# Side chains at a minibinder interface with TsaE

The target is the tRNA threonylcarbamoyladenosine biosynthesis protein TsaE from the Patescibacteria group.

Target sequence: MKHLNKNIKQTQKIAGEIAKKLKGGEVIALSGELGAGKTVFVKSLAKSLGVKKNVNSPTFVLMKIYQTKNPKSNIKRLCHIDAYRIENFQDLLNIGVLEFLGQKNTTCAIEWAEKIKKILPKNRIEINLKTGKKENRRDVFINFLK

Starting minibinder sequence: MSLEEFKKNPAARKAEFKRVLEELGEGEHLSEVDLENMDDDEARAIYYGLQWLERRLRRALARQ

Computed backbone of the complex, before any changes:
Amino acid sequence: MKHLNKNIKQTQKIAGEIAKKLKGGEVIALSGELGAGKTVFVKSLAKSLGVKKNVNSPTFVLMKIYQTKNPKSNIKRLCHIDAYRIENFQDLLNIGVLEFLGQKNTTCAIEWAEKIKKILPKNRIEINLKTGKKENRRDVFINFLK
Amino acid sequence: MSLEEFKKNPAARKAEFKRVLEELGEGEHLSEVDLENMDDDEARAIYYGLQWLERRLRRALARQ
Repeated sequence: MKHLNKNIKQTQKIAGEIAKKLKGGEVIALSGELGAGKTVFVKSLAKSLGVKKNVNSPTFVLMKIYQTKNPKSNIKRLCHIDAYRIENFQDLLNIGVLEFLGQKNTTCAIEWAEKIKKILPKNRIEINLKTGKKENRRDVFINFLK
Repeated sequence: MSLEEFKKNPAARKAEFKRVLEELGEGEHLSEVDLENMDDDEARAIYYGLQWLERRLRRALARQ
């Protein structure tokens, strides 16, 4: 799916629509340059899943886990990963990322996912955010891979 | 520090993060990690992050 020339608020709405389709166990692989809106996307996804805590990029700890507070959903956790600072994908294996990837009660959202493509499951949602030359605009590309 | 000590002692885990980040020259980033009121899953993920930081520190010291 392609969503061309979207501002921040439109990008946030797209994240909310994706959240409504999630049943648990999904891996959402985000790619795009710095400032393209990956963390904004994850914040909106988290809000739609019922995360009450403030969601920010994991940065120096690579991975954060949030409880979702929606009793009507099978998704009980959001796993938020930021691969920007890793030196290789082994860093994420060593912190136990595989404990959370693909878990039935968990949705994983991974920023800079292209850096760890080797450990990503085939069945994933790829989201690419490409900034244009116009300020505050991006294209959002969504692929549901199997 | 063991995972059980990390989970039970907020002051100790904050001190460990502070020590490692300061030795890496990244102490200003301590506030970016919420080390209070964590459940088991949150604590385990953050603990693994501390272990990753410790490995980074060992590599940096070995290059000196």

Every structure and binding outcome here is computed, and none is measured.

## The surface near target F60 and I95

Round 1 tests H29K in helix 3 of the binder, where the histidine rests against target F60. The variant ranks about level with the starting design, which remains the current lead. Lysine still reaches F60 but brings its positive charge near target R85. Its long carbon chain probably stands in for the ring, and any repulsion has little net effect.

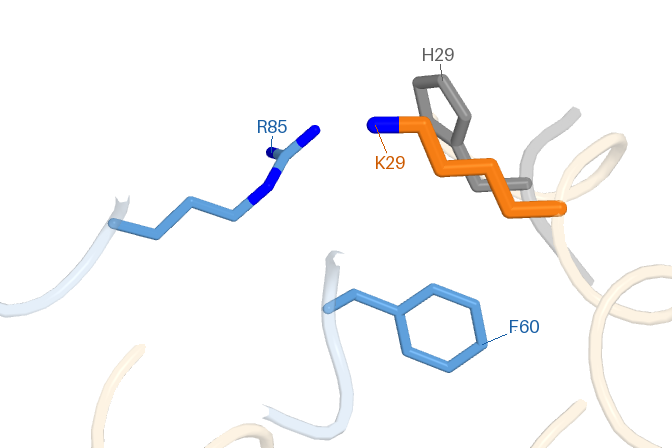
Binder substitution H29K near target F60 and R85, with the old side chain in gray, the new one in orange and target residues in blue. The close-ups each come from a single predicted structure, whose polar contacts are dashed; a bond that most other predictions lack is treated as absent in the text.

Round 2 makes G49I in helix 4, replacing a glycine that only grazes target F60 and V61. The design ranks far worse and is dropped. The prediction gives no reliable placement for this binder, so its contacts cannot be read. Glycine has no side chain, and the likely explanation is that the helix lies too close to the target here to admit a bulky one.

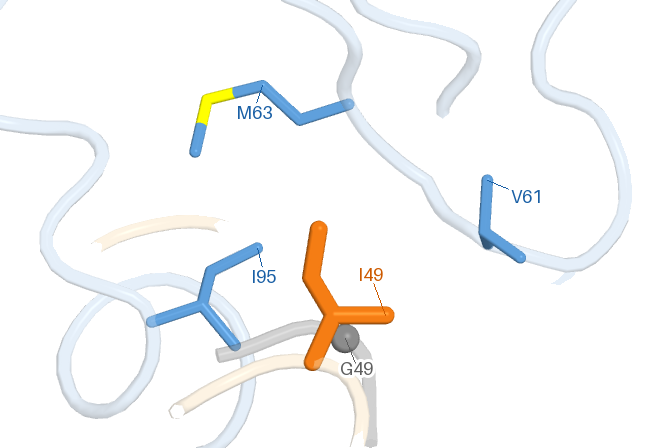
Binder substitution G49I with target V61, M63 and I95.

One position earlier, Y48 leans on target I95, and round 3 changes it with Y48R. The modelled interface improves, and this becomes the current lead. Arginine keeps the I95 contact, donates a hydrogen bond to that residue's backbone and forms a salt bridge with target E99. Elsewhere, binder E32 loses its hydrogen bond to target T59, binder A45 leaves target M63, and binder R44 moves away from the like-charged target R77. A slender, flexible side chain may fit beside I95 better than a ring does; this comparison cannot separate shape from charge.

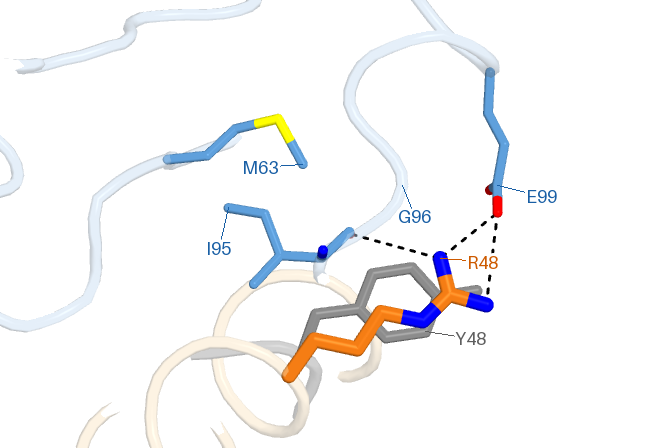
Binder substitution Y48R with target M63, I95, G96 and E99.

Round 4 introduces W52E. This helix 4 tryptophan lies against target L62, R85 and D91, and hydrogen bonds to D91. Predicted affinity is much lower, so W52 stays. Glutamate touches target D91 and I95 and hydrogen bonds to N94, but it gives up L62 and R85 and puts negative charge beside D91. Binder R56 gains contacts with target R85, E87 and D91, without rescuing the design. Losing the broad indole ring is probably the main cost, with repulsion adding to it.

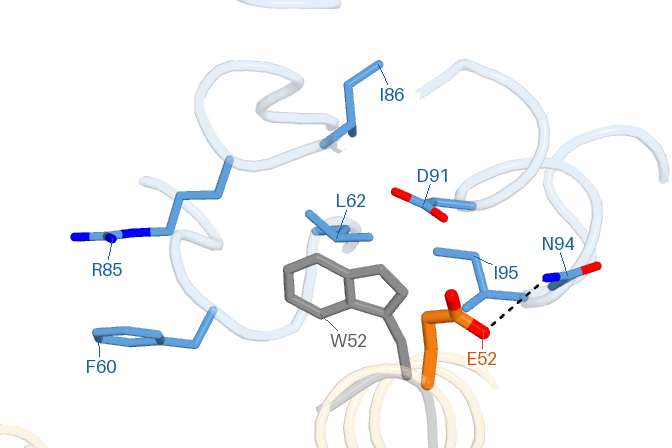
Binder substitution W52E with target F60, L62, R85, I86, D91, N94 and I95.

## Along the binder's helix 4

Near the start of helix 4, E42 forms a salt bridge with target K53 and touches target I65. Round 5 tries E42Y. The variant scores above the current lead and replaces it, carrying Y48R along. Tyrosine lies against target K53, K64 and Y66, while binder D34 takes over the salt bridge to K53. The binder's E32 hydrogen bond to T59 and A45 contact with M63 return, though its D39 loses a hydrogen bond to target Q67. Lysines offer long nonpolar stems as well as charged tips, and the ring probably benefits from lying along them.

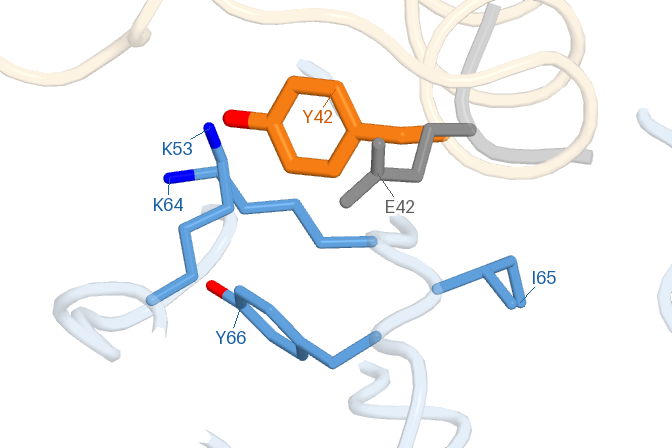
Binder substitution E42Y with target K53, K64, I65 and Y66.

Round 6 applies R48F to the arginine that engages target I95 and E99. The predicted effect is negative, and arginine is kept. Phenylalanine still touches I95 but can make neither the backbone hydrogen bond nor the salt bridge, and binder Y42 loses contact with target K64. Both aromatic residues have now ranked below arginine, which could reflect their rigid shape as much as the missing polar contacts.

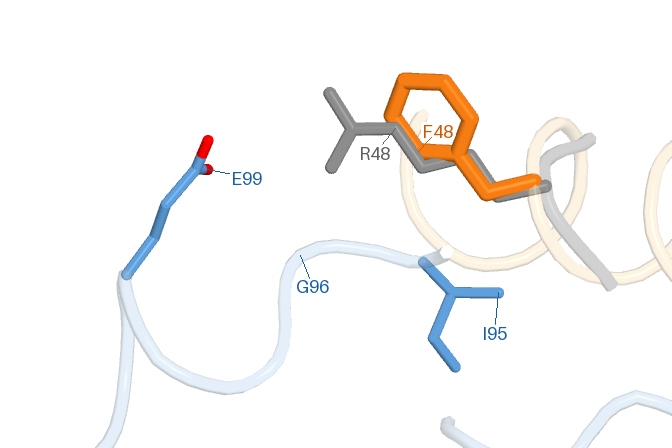
Binder substitution R48F with target I95, G96 and E99.

In round 7, W52R replaces the tryptophan that touches target F60, L62, R85 and D91 in the current lead. The design scores far below that lead and is set aside. No dependable binding arrangement emerges. Arginine could in principle pair with D91, yet both charges fare badly at this position, suggesting that the site depends on tryptophan's large, flat surface.

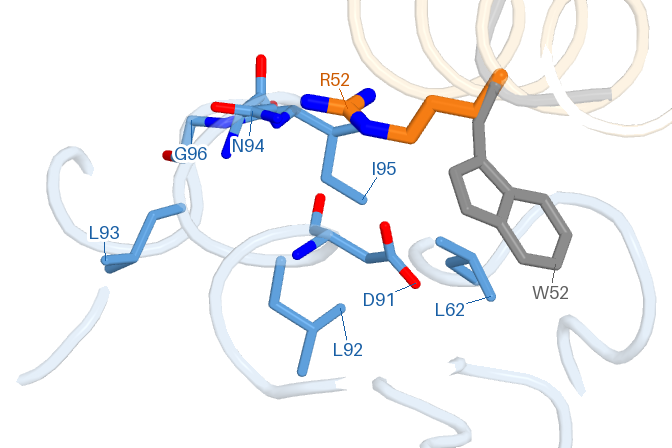
Binder substitution W52R, laid onto the earlier design's pose, with target L62, D91, L92, L93, N94, I95 and G96.

Round 8 makes Y42W, enlarging the ring that sits against target K53, K64 and Y66. The modelled interface deteriorates, so tyrosine remains. Tryptophan reaches the same residues, but binder I46 loses target K64, and binder R44 and R56 come near target R77 and R85 respectively, pairing like charges. The larger ring may shift the helix enough to spoil the fit of its neighbors.

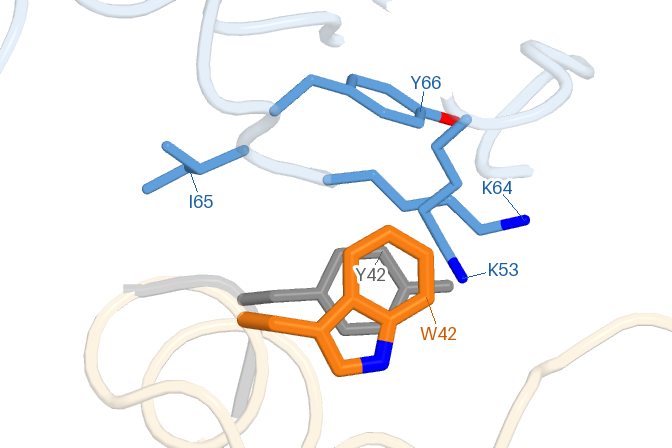
Binder substitution Y42W with target K53, K64, I65 and Y66.

## Around target F60, V61 and K64

Round 9 tests G49K, at a glycine that makes only glancing contact with target F60, V61 and I95. Predicted affinity is far lower, and the substitution is discarded. The binder cannot be placed with any certainty. Flexible, charged lysine thus shares the fate of branched, nonpolar isoleucine, which points to lack of room as the common cause. A residue with little contact can still matter by letting two surfaces approach closely.

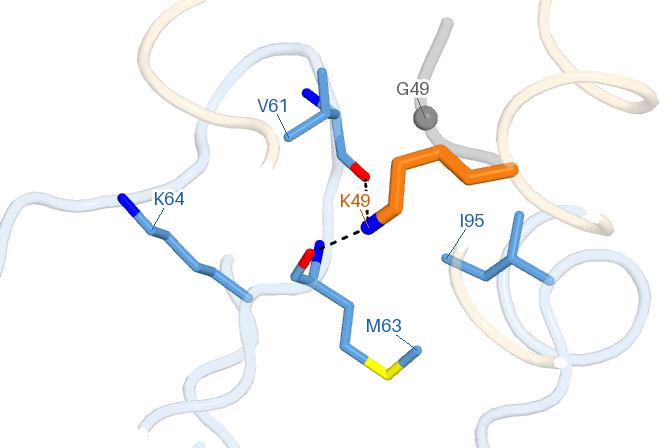
Binder substitution G49K with target V61, M63, K64 and I95.

The histidine resting on target F60 changes again in round 10, through H29I. This variant ranks worse, and H29 is retained. Isoleucine keeps the F60 contact, but binder E32 loses its hydrogen bond to target T59. Since lysine was tolerated, a ring is apparently unnecessary; a nonpolar side chain that branches close to the backbone may instead disturb how helix 3 sits.

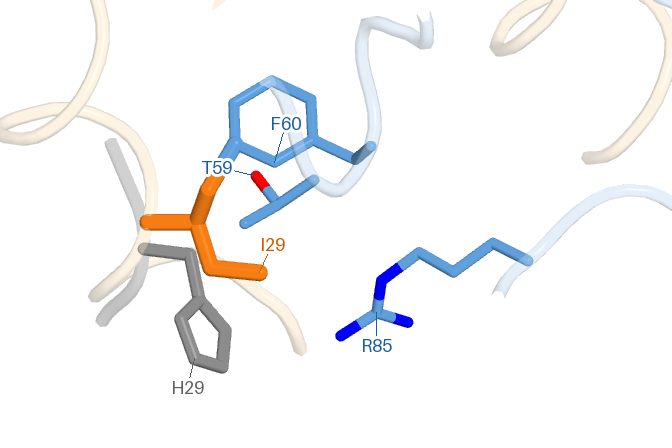
Binder substitution H29I with target T59, F60 and R85.

Round 11 brings I46W to helix 4, where isoleucine nestles against target V61 and K64. The predicted effect is strongly negative, and the current lead stands. Tryptophan touches the same partners and binder Y42 gains target I65 and R77, but other contacts break: binder E32's backbone hydrogen bond to K64, D34's salt bridge to K53 and D41's contact with I65. The bulky ring probably wedges this region out of alignment.

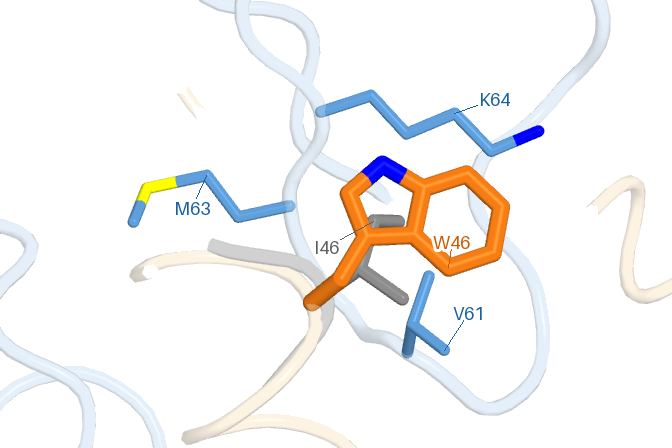
Binder substitution I46W with target V61, M63 and K64.

Round 12 offers I46M at the same site against target V61 and K64. Predicted affinity is essentially unchanged, so isoleucine stays. Methionine preserves both contacts, and binder E36 gains a backbone hydrogen bond with target K53. The two side chains have similar volumes, suggesting that size matters more here than exact shape.

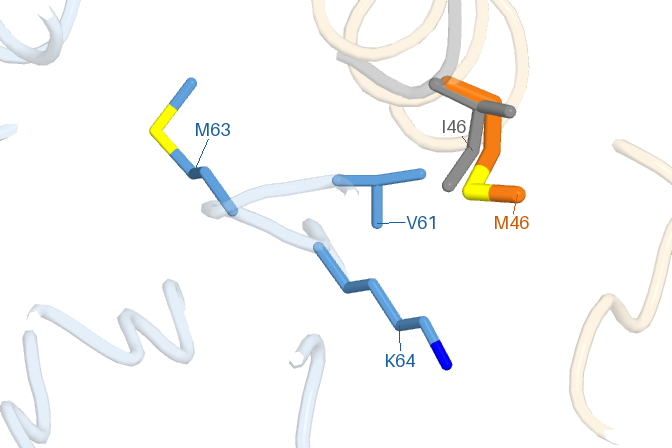
Binder substitution I46M with target V61, M63 and K64.

Farther along helix 4, binder L53 touches target F60, and round 13 makes L53I. It scores on a par with the current lead and is not carried forward. Isoleucine maintains the F60 contact, while binder R56 gains a salt bridge with target E87. Either isomer seems to provide enough nonpolar surface, and the extra ion pair brings no evident benefit.

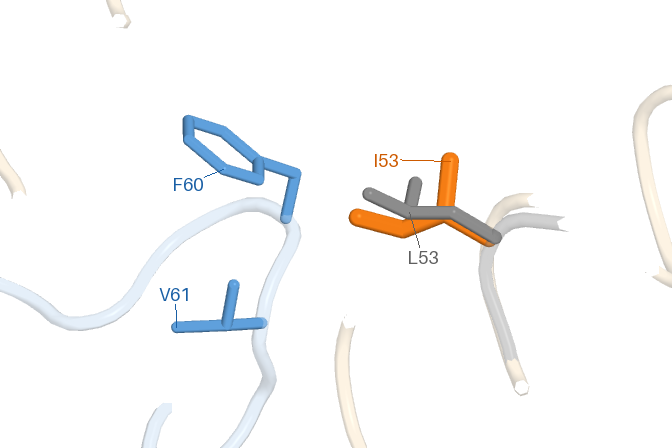
Binder substitution L53I with target F60 and V61.

## Across binder helices 1, 3 and 4

Round 14 tries R48M, removing the arginine that touches target I95, hydrogen bonds to its backbone and pairs with target E99. The predicted effect is neutral, and R48 stays in the current lead. Methionine retains only the nonpolar contact with I95, while binder A45 gains target I65. The polar contacts therefore appear dispensable. What arginine and methionine share, and tyrosine and phenylalanine lack, is a long flexible chain, which best explains the whole series.

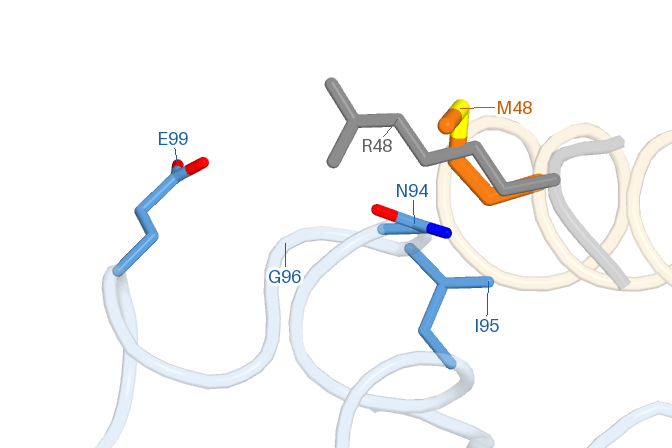
Binder substitution R48M with target N94, I95, G96 and E99.

Round 15 moves to helix 1 with E5Y, at a glutamate that has no persistent contact with the target. The variant ranks better and becomes the current lead, now holding E5Y, E42Y and Y48R. Tyrosine makes no lasting target contact either, so the contacts do not explain the gain. An effect on the binder's own fold is possible but unproven.

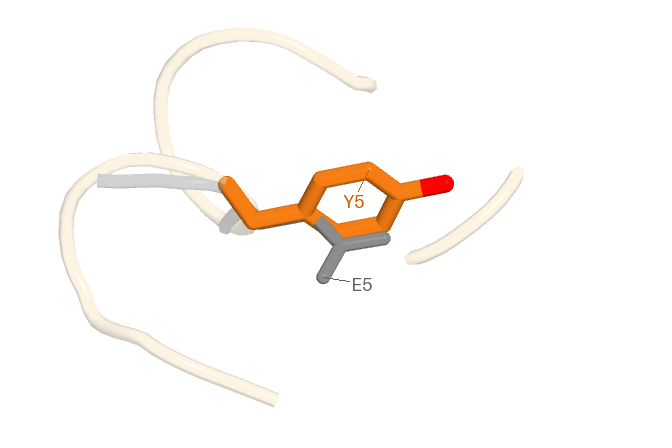
Binder substitution E5Y, with no target residue close enough to be drawn.

In helix 3, E32 hydrogen bonds to target T59 and makes backbone hydrogen bonds with target N56 and K64. Round 16 swaps its acid for an amide with E32Q. The design scores below the current lead, so glutamate is kept. All those hydrogen bonds survive. Around target F60, binder F17 and V33 move into contact, while binder E26 leaves to pair with target R85. A charged carboxylate may accept hydrogen bonds more strongly than an amide, though the contacts alone do not settle the cause.

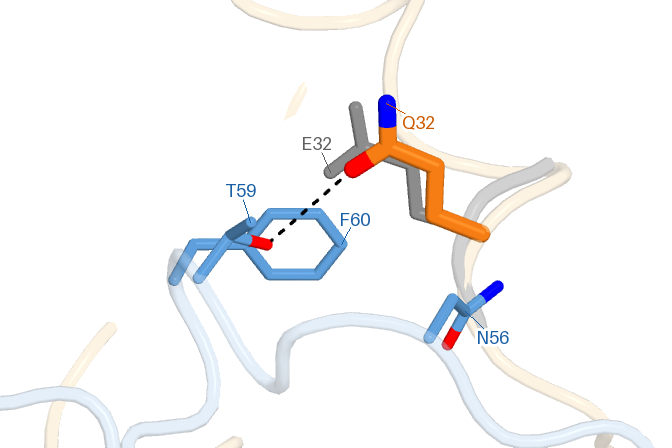
Binder substitution E32Q with target N56, T59 and F60.

Round 17 adds a methyl group to helix 3 through G27A, where the glycine has no regular partner on the target. The ranking holds steady, and the substitution is not adopted. Alanine likewise stays clear of the target. It generally favors helices more than glycine does, but no advantage shows here.

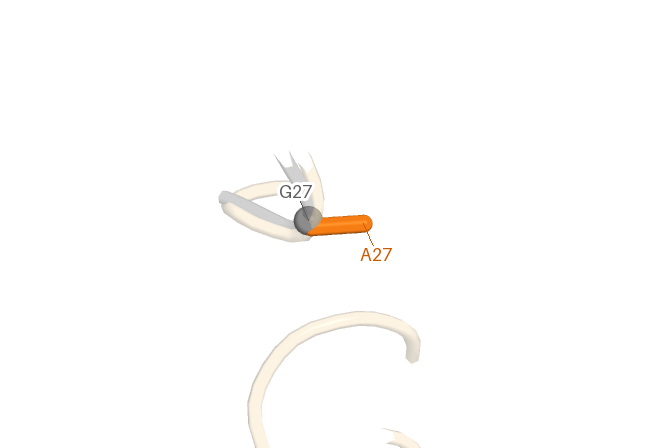
Binder substitution G27A, with no target residue close enough to be drawn.

Round 18 makes Y42E, putting the original glutamate in place of the ring that lies against target K53, K64 and Y66. The modelled interface deteriorates sharply, and tyrosine is retained. Glutamate recovers its salt bridge with K53, and binder D39 again hydrogen bonds to target Q67. However, position 42 loses K64 and Y66, and binder E32 loses its hydrogen bonds with target N56, T59 and K64. This reversal agrees with round 5 and suggests that tyrosine also helps hold E32 in position.

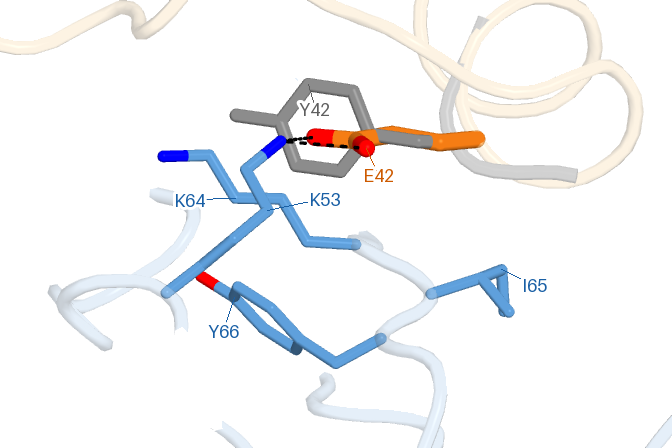
Binder substitution Y42E with target K53, K64, I65 and Y66.

## What TsaE wants from a binder

The best design overall comes from round 15 and carries E5Y, E42Y and Y48R. It ranks far better than the starting design, and its interface is predicted with confidence.

Final sequence: MSLEYFKKNPAARKAEFKRVLEELGEGEHLSEVDLENMDDDYARAIYRGLQWLERRLRRALARQ

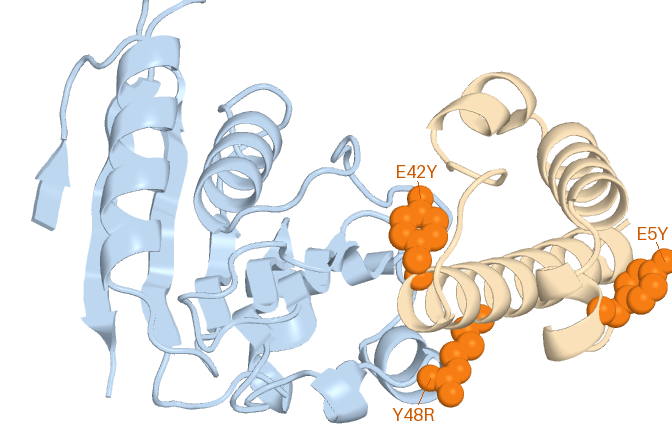
The whole final complex, with the target in pale blue, the binder in pale orange and the side chains that differ from the start as orange spheres.

The predictions favor an interface carried mainly by binder helix 4, with side chains matched to the available space. Position 42 prefers tyrosine against target K53, K64 and Y66. Position 46 takes a medium-sized nonpolar residue, isoleucine or methionine, against V61 and K64. Position 48 suits a flexible arginine or methionine beside I95, with the salt bridge to E99 apparently optional. Glycine is favored at 49, and tryptophan at 52 against L62, R85 and D91.

Target F60 is served by leucine or isoleucine at binder position 53 and by histidine or lysine at 29. Glutamate is preferred to glutamine at 32, where it hydrogen bonds to target T59. Tyrosine at binder position 5 is also favored, for reasons the interface does not reveal.

The largest predicted penalties come from adding bulk at 46 or 49, replacing W52 with a charged residue, and returning position 42 to glutamate. Tryptophan at 42, aromatic rings at 48 and isoleucine at 29 are also best avoided. Across these models, a well-fitting side chain tends to count for more than an added salt bridge.